# Minibinder substitutions at the interface with TsaE

The target was the tRNA threonylcarbamoyladenosine biosynthesis protein TsaE from Chitinophaga.

Target sequence: MEWTFSQEELSATAASFWQHYKGQHIFTLEGPMGAGKTTFVKALCAARGVEDATASPTFSIINEYAFSENGQQYSIYHLDLYRLKDEEEAIAAGVEDTLYREHAISFVEWPDIISDLLPPETVRLQLSVLPDKKRLLRVG

Starting binder sequence: SPRRTHTLMAETLRRHSAGELTAEEAAERNRNLMPPDLIPEANKEFMRLFRAFDAAGDDAEKKKQVVLAIRKVRRQVVFKMWAAEQ

The two are predicted to dock like this:
């Protein structure tokens, strides 16, 4: 599954993504620095109805956003593991417990150190920059 | 569900670490959360590890390593439950 999109198409791409993946709970998001991974996660949150789109501090490992759907409260967790050294640090920061919470969706940037914590349902996302400055989102 | 099992087993670990459950009570609680075909191997490991946590006494590094091992057994159970739902 792939999407090619410009900045103007970001919101529509996020909505289209959820049409295909709203039943999934754990996503890894890989791509070069500056590809727009955090911006894309914020667009995905907005597309689910998250209204509090405050900027996360650069030192936050786990950020939580809330939305309601069909009367049920949900959380989206954005995990940025760039500054962590290994799996033990991630566990100590609450990463494993976050990944397995009910009524929750997780997006994990820089997932390499937690490959053994990721359940089989994990969906791998790759975000790349095309020569025309558009983005390519690939699943798989 | 596998995520509910993970949550309830995480509670078992918290309660045992806090002194609220004996090793035997903790292992029994986790046994009751598993499908029967996983119980023989996983329950043996949970019992061993909860007892190892108690035996570590004041050794904080040893207790940390035992907790990581308990978390690993829990993940192995949950992954097998997920695989069985395919």
């Amino acid at each position: 599954m792939e999407w090619t999109f410009s900045q103007e198409e970001l919101s529509a791409t996020a909505a289209s993504f959820w049409q295909h993946y709203k039943g999934q709970h754990i996503f890894t998001l890989e791509g070069p620095m500056g590809a727009g991974k955090t911006t894309f996660v914020k667009a995905l949150c907005a597309a689910r109805g998250v209204e509090d789109a405050t900027a996360s501090p650069t030192f936050s490992i786990i950020n939580e956003y809330a939305f309601s759907e069909n009367g049920q409260q949900y959380s989206i967790y954005h995990l940025d593991l760039y500054r962590l050294k290994d799996e033990e640090e991630a566990i100590a920061a609450g990463v494993e417990d976050t990944l397995y919470r009910e009524h929750a969706i997780s997006f994990v940037e820089w997932p390499d150190i937690i490959s053994d914590l990721l359940p089989p349902e994990t969906v791998r996302l790759q975000l790349s920059v095309l020569p025309d400055k558009k983005r390519l989102l690939r699943v798989g | 569900s596998p995520r509910r099992t993970h949550t309830l087993m995480a509670e078992t670990l918290r309660r045992h670490s806090a002194g609220e459950l004996t090793a035997e009570e903790a292992a029994e609680r986790n046994r009751n959360l598993m499908p029967p075909d996983l119980i023989p191997e996983a329950n043996k490991e949970f019992m061993r590890l909860f007892r190892a946590f108690d035996a570590a006494g004041d050794d904080a590094e040893k207790k940390k390593q035992v907790v990581l091992a308990i978390r690993k057994v829990r993940r192995q159970v949950v992954f097998k439950m997920w695989a069985a739902e395919q």

All structures here are predictions, and the binding outcomes were computed from them rather than measured.

## Binder helix 1 and the target's loops

The first design, R4P, was predicted to bind worse than the starting binder, which remained the template. Like the arginine it replaced in helix 1, the proline lay against target E102, but binder W82 lost contact with target P120. Proline removes a positive charge beside a glutamate and restricts the backbone, and either effect may have contributed.

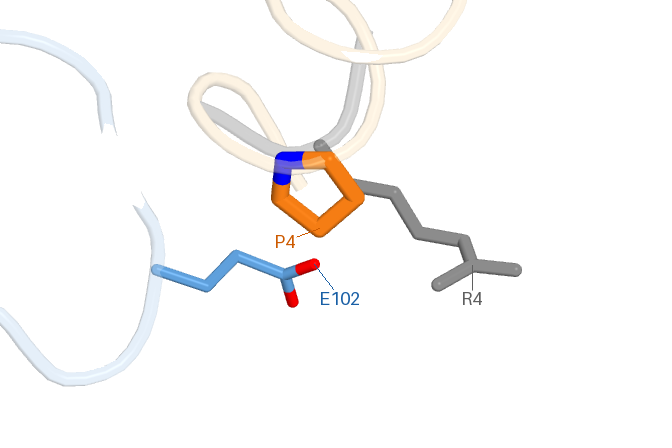
R4P beside target E102, with the old side chain in gray, the new one in orange and target residues in blue. Only one of the repeated predictions is pictured each time, with dashes for its possible hydrogen bonds; the text goes by what most predictions agree on, which may be fewer bonds.

H6V was predicted to impair binding severely. Binder H6, also in helix 1, had rested against target Y100, and with valine the complex could not be modelled reliably. A short, branched side chain may be a poor replacement for a flat ring next to this tyrosine.

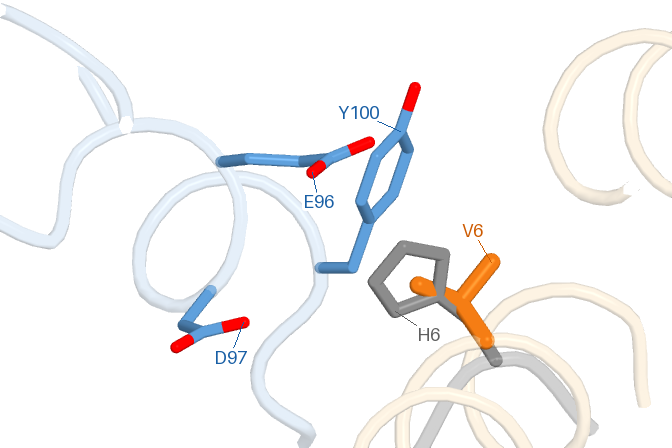
H6V with target E96, D97 and Y100.

Predicted binding was greatly reduced by R3G/F79Y. Binder R3 had contacted target H25 and E102 and formed hydrogen bonds to H25 and the backbone of R101 and A104, whereas glycine only grazed the target. In helix 4, the ring at position 79 moved from target L118, P119 and P120 to P119, P120 and E121. The whole binder shifted, separating its L68 from target I91 and its W82 from target P120 and E121. Loss of the arginine's hydrogen bonds was a plausible cause, although the substitutions were not separated.

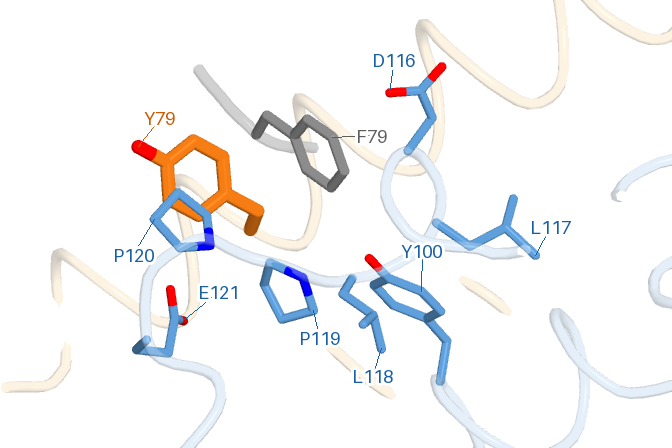
F79Y with target Y100 and the stretch from D116 to E121.

## Binder helix 4 and the acidic surface

The calculation disfavored K64R/L68E. Binder K64 had formed a salt bridge with target E88, which the arginine hardly reached. Binder L68 had lain against target E88 and I91, and its replacement put a negative charge near target E87. Binder R71 also lost its contact with target I91 and its salt bridges to E96 and D97, while new contacts from binder S1 to target E102 and binder H6 to target E96 did not compensate. Charge repulsion may have displaced this part of helix 4, but neither substitution was tested alone.

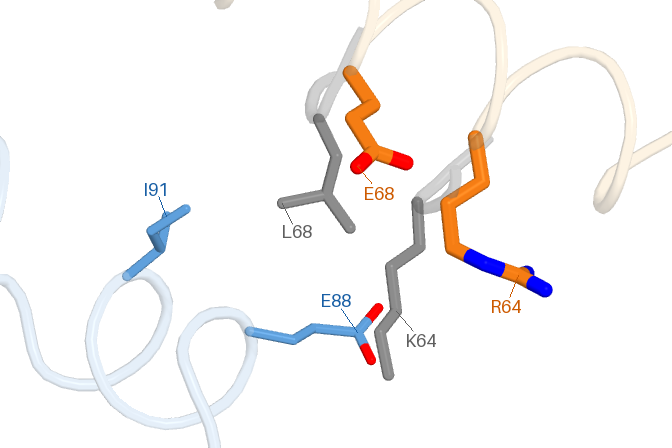
K64R/L68E with target E88 and I91.

R71K was predicted to bind far worse, despite conserving the charge. The binder's arginine had lain against target I91 while forming salt bridges with both E96 and D97. Lysine kept only marginal contact with I91 and E96, and binder L68 also came away from I91. The site probably depends on the reach and broad guanidinium group of arginine, which can engage neighboring carboxylates together.

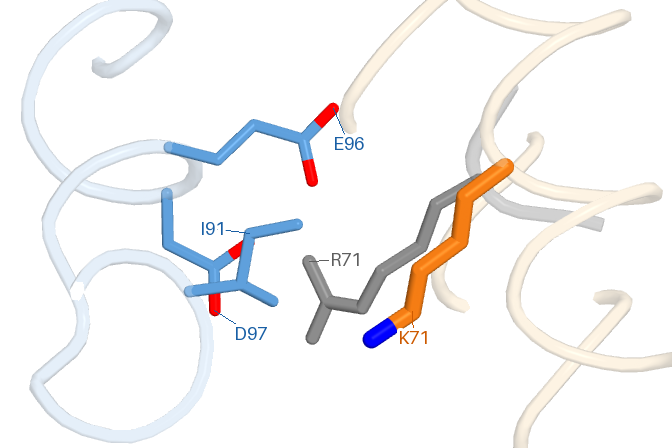
R71K with target I91, E96 and D97.

With Q65Y, predicted binding was essentially unchanged, and the substitution was not retained. Both glutamine and tyrosine at this helix 4 position only brushed target E88, so the larger ring apparently found no useful surface.

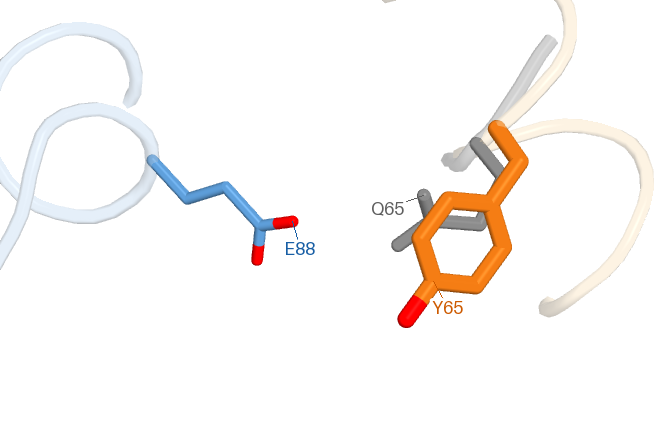
Q65Y beside target E88.

## The margins of the interface

R4D/F79M was predicted to impair binding. Aspartate at binder position 4 placed a like charge next to target E102. Methionine at position 79 kept the contacts with target P119 and P120 but exchanged L118 for L117. Binder W82 lost target P120, and binder S1 gained a hydrogen bond to target E102. Repulsion and the loss of an aromatic ring were both possible causes.

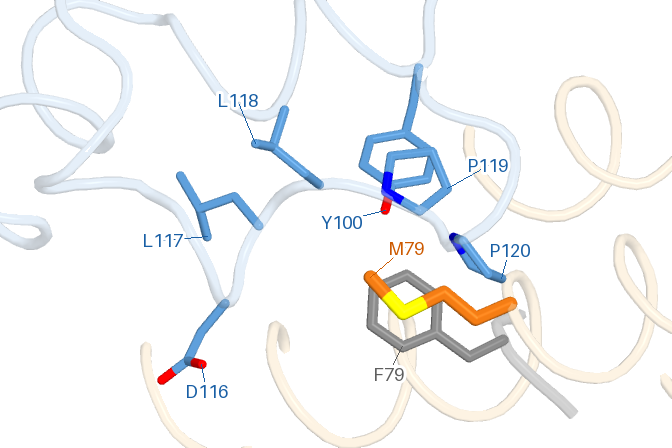
F79M with target Y100 and residues D116 to P120.

S1T left predicted binding about the same and was not carried forward. The binder's N-terminal serine had no persistent contact with the target, and threonine made only a glancing one with E102.

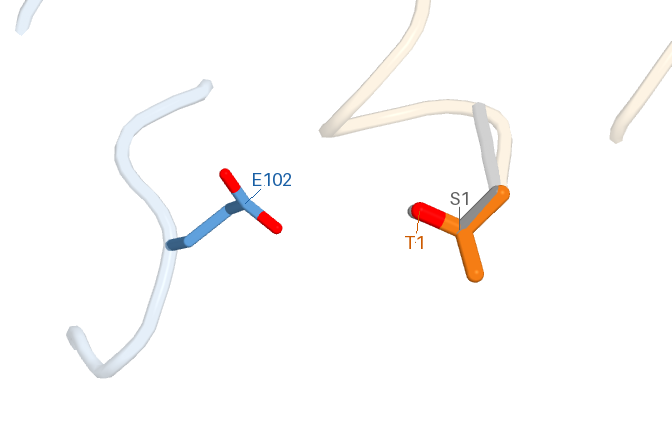
S1T near target E102.

K64L was predicted to improve binding and became the new template. The substitution removed the binder's salt bridge with target E88, and the leucine made no lasting contact in its place, so the contacts did not explain the gain. Exposed salt bridges often contribute little because both partners are well solvated, and this one was evidently dispensable in the model.

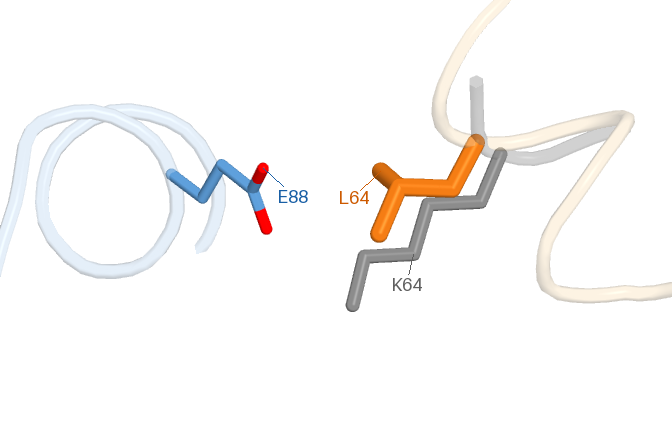
K64L near target E88.

## Contacts around target H25, D97 and Y100

On the K64L template, R3S was strongly disfavored by the calculation. Binder R3 had lain against target H25, Y100, R101 and E102, with hydrogen bonds to H25 and the backbone of R101 and A104. Serine retained only the E102 contact. Consistent with the earlier glycine design, this suggested that the site needs a long side chain able to donate hydrogen bonds to several partners.

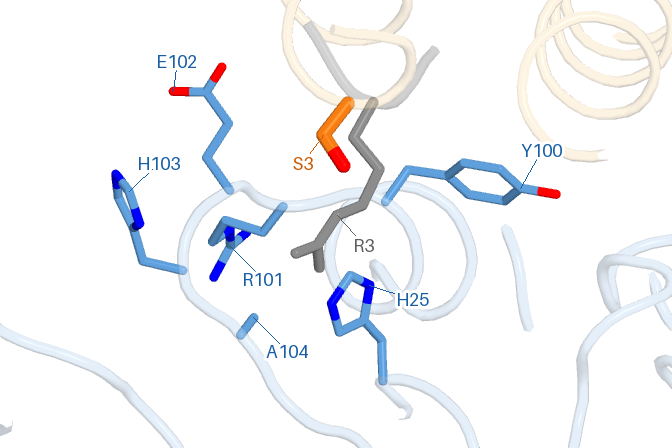
R3S with target H25 and residues Y100 to A104.

Predicted binding also fell sharply with H6K. In the template, binder H6 contacted target E96 and Y100, but the lysine design gave no dependable binding arrangement. A positive charge might seem suited to the nearby glutamate, yet the failure of both lysine and valine pointed instead to a preference for a ring.

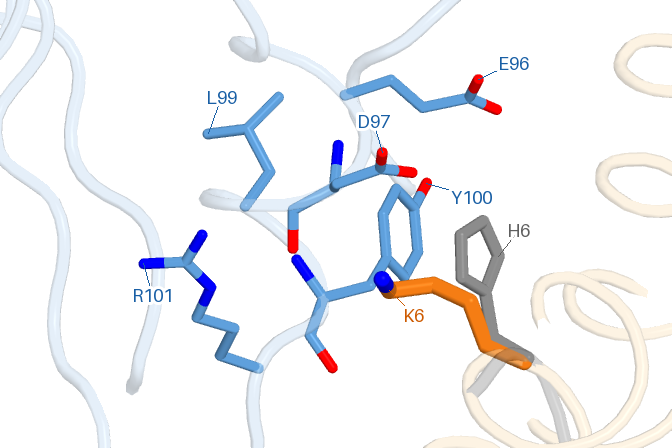
H6K, overlaid on the template's pose, with target E96, D97, L99, Y100 and R101.

L68R/R71K was predicted to bind much worse. Binder L68 had contacted target E88 and I91, and binder R71 had engaged I91, E96 and D97. After the substitutions, the binder could not be placed on the target with confidence. R71K alone had been strongly disfavored on the earlier template and may account for this result. An added arginine at position 68 did not rescue it.

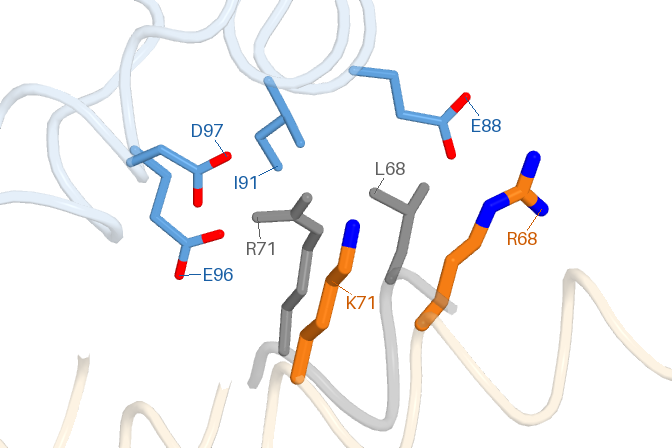
L68R/R71K with target E88, I91, E96 and D97.

## The surface from target E96 to P120

The calculation favored F79W, which joined K64L in the template. Binder F79 had contacted target Y100, L118, P119 and P120. Tryptophan kept the leucine and proline contacts and formed a hydrogen bond to Y100. Nearby, binder R75 gained contact with target Y100 and binder W82 with target H25, while the contacts of binder L68 with target I91 and of W82 with target E121 were lost. The indole probably suited this site because it offers both a broad nonpolar face and an NH donor, which phenylalanine lacks.

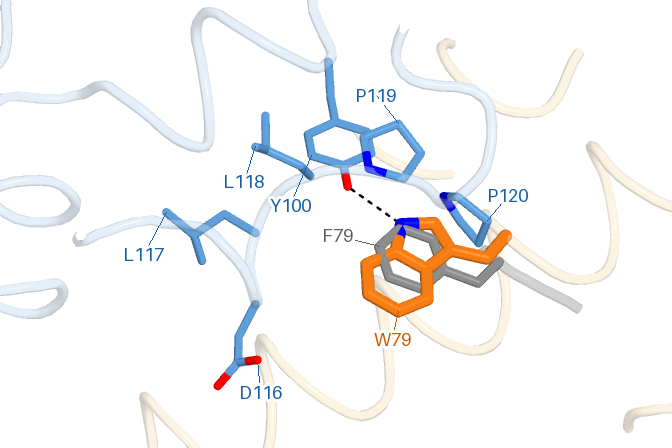
F79W with target Y100 and residues D116 to P120.

R71N was predicted to weaken binding greatly. The binder's arginine had lain against target I91 and E96 and paired with the charges of E96 and D97, and without it no credible complex was obtained. Asparagine is short and neutral, so the result agreed with the inference from lysine that this position needs both charge and reach.

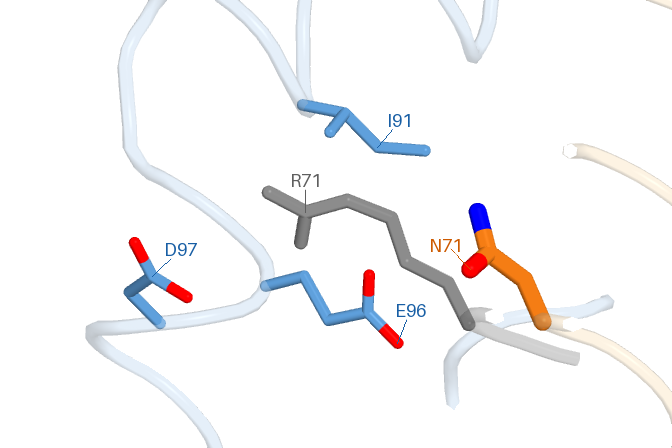
R71N with target I91, E96 and D97.

Predicted binding was improved by H6F/W82M, and both substitutions entered the template. In the preceding template, binder H6 contacted target Y100, whereas phenylalanine lay against both Y100 and E96. At the end of helix 4, methionine kept the tryptophan's contacts with target Y100 and P119 but gave up H25. A more hydrophobic ring at position 6 may have fitted the tyrosine better, and a flexible side chain at position 82 may have been easier to accommodate near binder W79. The gain could not be assigned to either substitution alone.

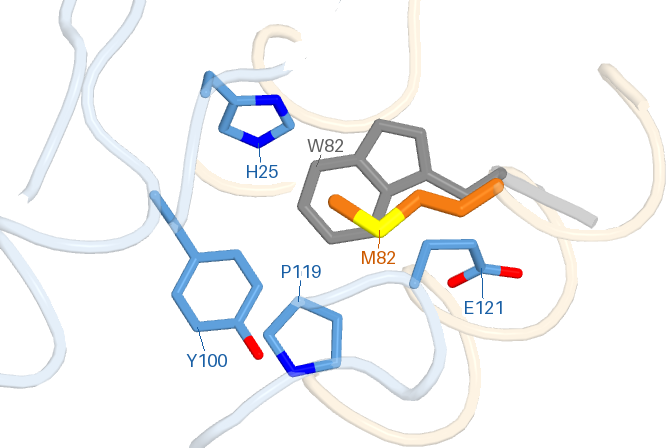
W82M with target H25, Y100, P119 and E121.

V78A was predicted to bind far worse than this template. Binder V78, in helix 4, had sat against target Y100, and alanine scarcely reached it. A new contact between binder R3 and target R101 did not offset the change. The size of the effect suggested that the valine filled an important space beside the tyrosine.

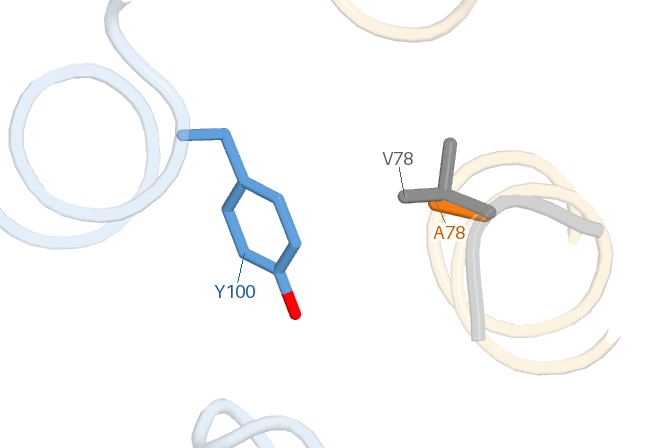
V78A beside target Y100.

F6Y made no appreciable difference to predicted binding, so the template kept phenylalanine. Tyrosine preserved the contacts with target E96 and Y100 and added a hydrogen bond to D97. However, binder R74 lost its salt bridge with target E96. Binder R3 also lost target E102 and exchanged its hydrogen bond to the backbone of target A104 for one to that of L99. The gains and losses appeared to cancel.

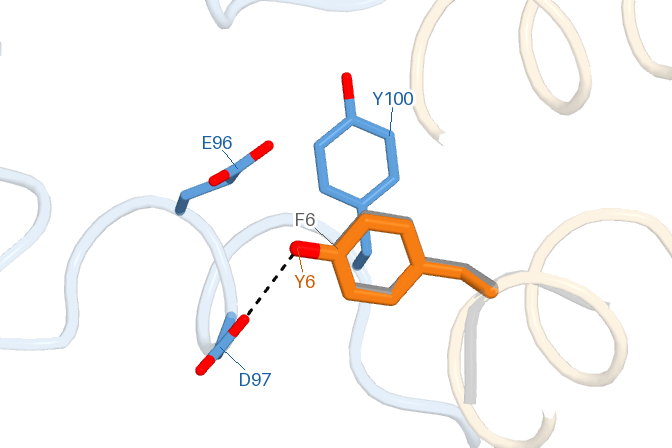
F6Y with target E96, D97 and Y100.

F6L/V78A greatly reduced predicted binding. Leucine at binder position 6 still touched target Y100 but no longer E96, and alanine at position 78 made no consistent target contact. Binder W79 also stopped lying against Y100. Because V78A alone had a large effect, the cost of the leucine, if any, remained uncertain.

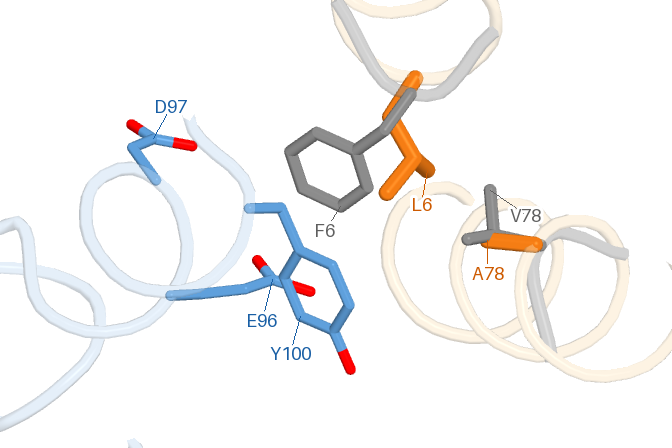
F6L/V78A with target E96, D97 and Y100.

## The resulting complex

The best design carried H6F/K64L/F79W/W82M. It was predicted to bind far better than the starting binder, and its interface was modelled with confidence.

Final binder sequence: SPRRTFTLMAETLRRHSAGELTAEEAAERNRNLMPPDLIPEANKEFMRLFRAFDAAGDDAEKKLQVVLAIRKVRRQVVWKMMAAEQ

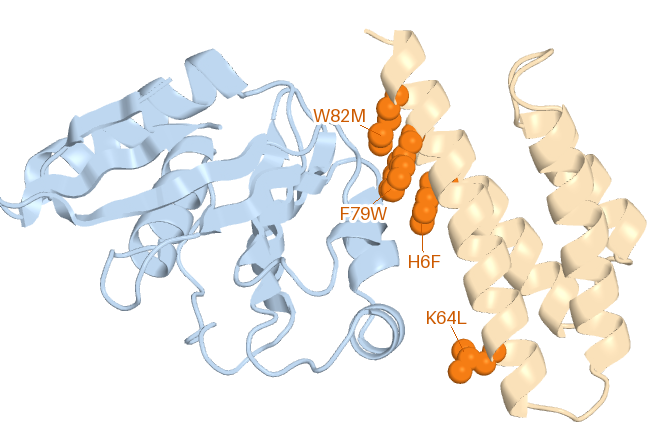
The whole final complex, with the target in pale blue, the binder in pale orange and the side chains that differ from the start as orange spheres.

## What the target asks of a binder

The predictions favored close, largely nonpolar packing around target Y100, supplied by binder F6, V78, W79 and M82. Position 6 did best with a ring, phenylalanine and tyrosine being about equivalent, and position 78 needed more bulk than alanine. Tryptophan was preferred at position 79, where it could hydrogen bond to target Y100 while covering L118, P119 and P120. Methionine at position 82 was supported only together with H6F.

Arginines carried the main polar contacts. Binder R3 reached target H25 and the backbone of R101 and A104, and binder R71 lay against target I91 while bridging E96 and D97. Binder R74 and R75 also paired with target E96 but were never substituted, and binder R4 paired with target E102. At the margins, leucine was favored over lysine at binder position 64, while the substitutions at positions 1 and 65 mattered little.

The calculations argued against shortening binder R3 or V78, replacing R71 even with lysine, and placing valine or lysine at position 6 or proline at position 4. Acidic residues at binder positions 4 and 68, which face target glutamates, also appeared unfavorable, although each was tested only alongside another substitution.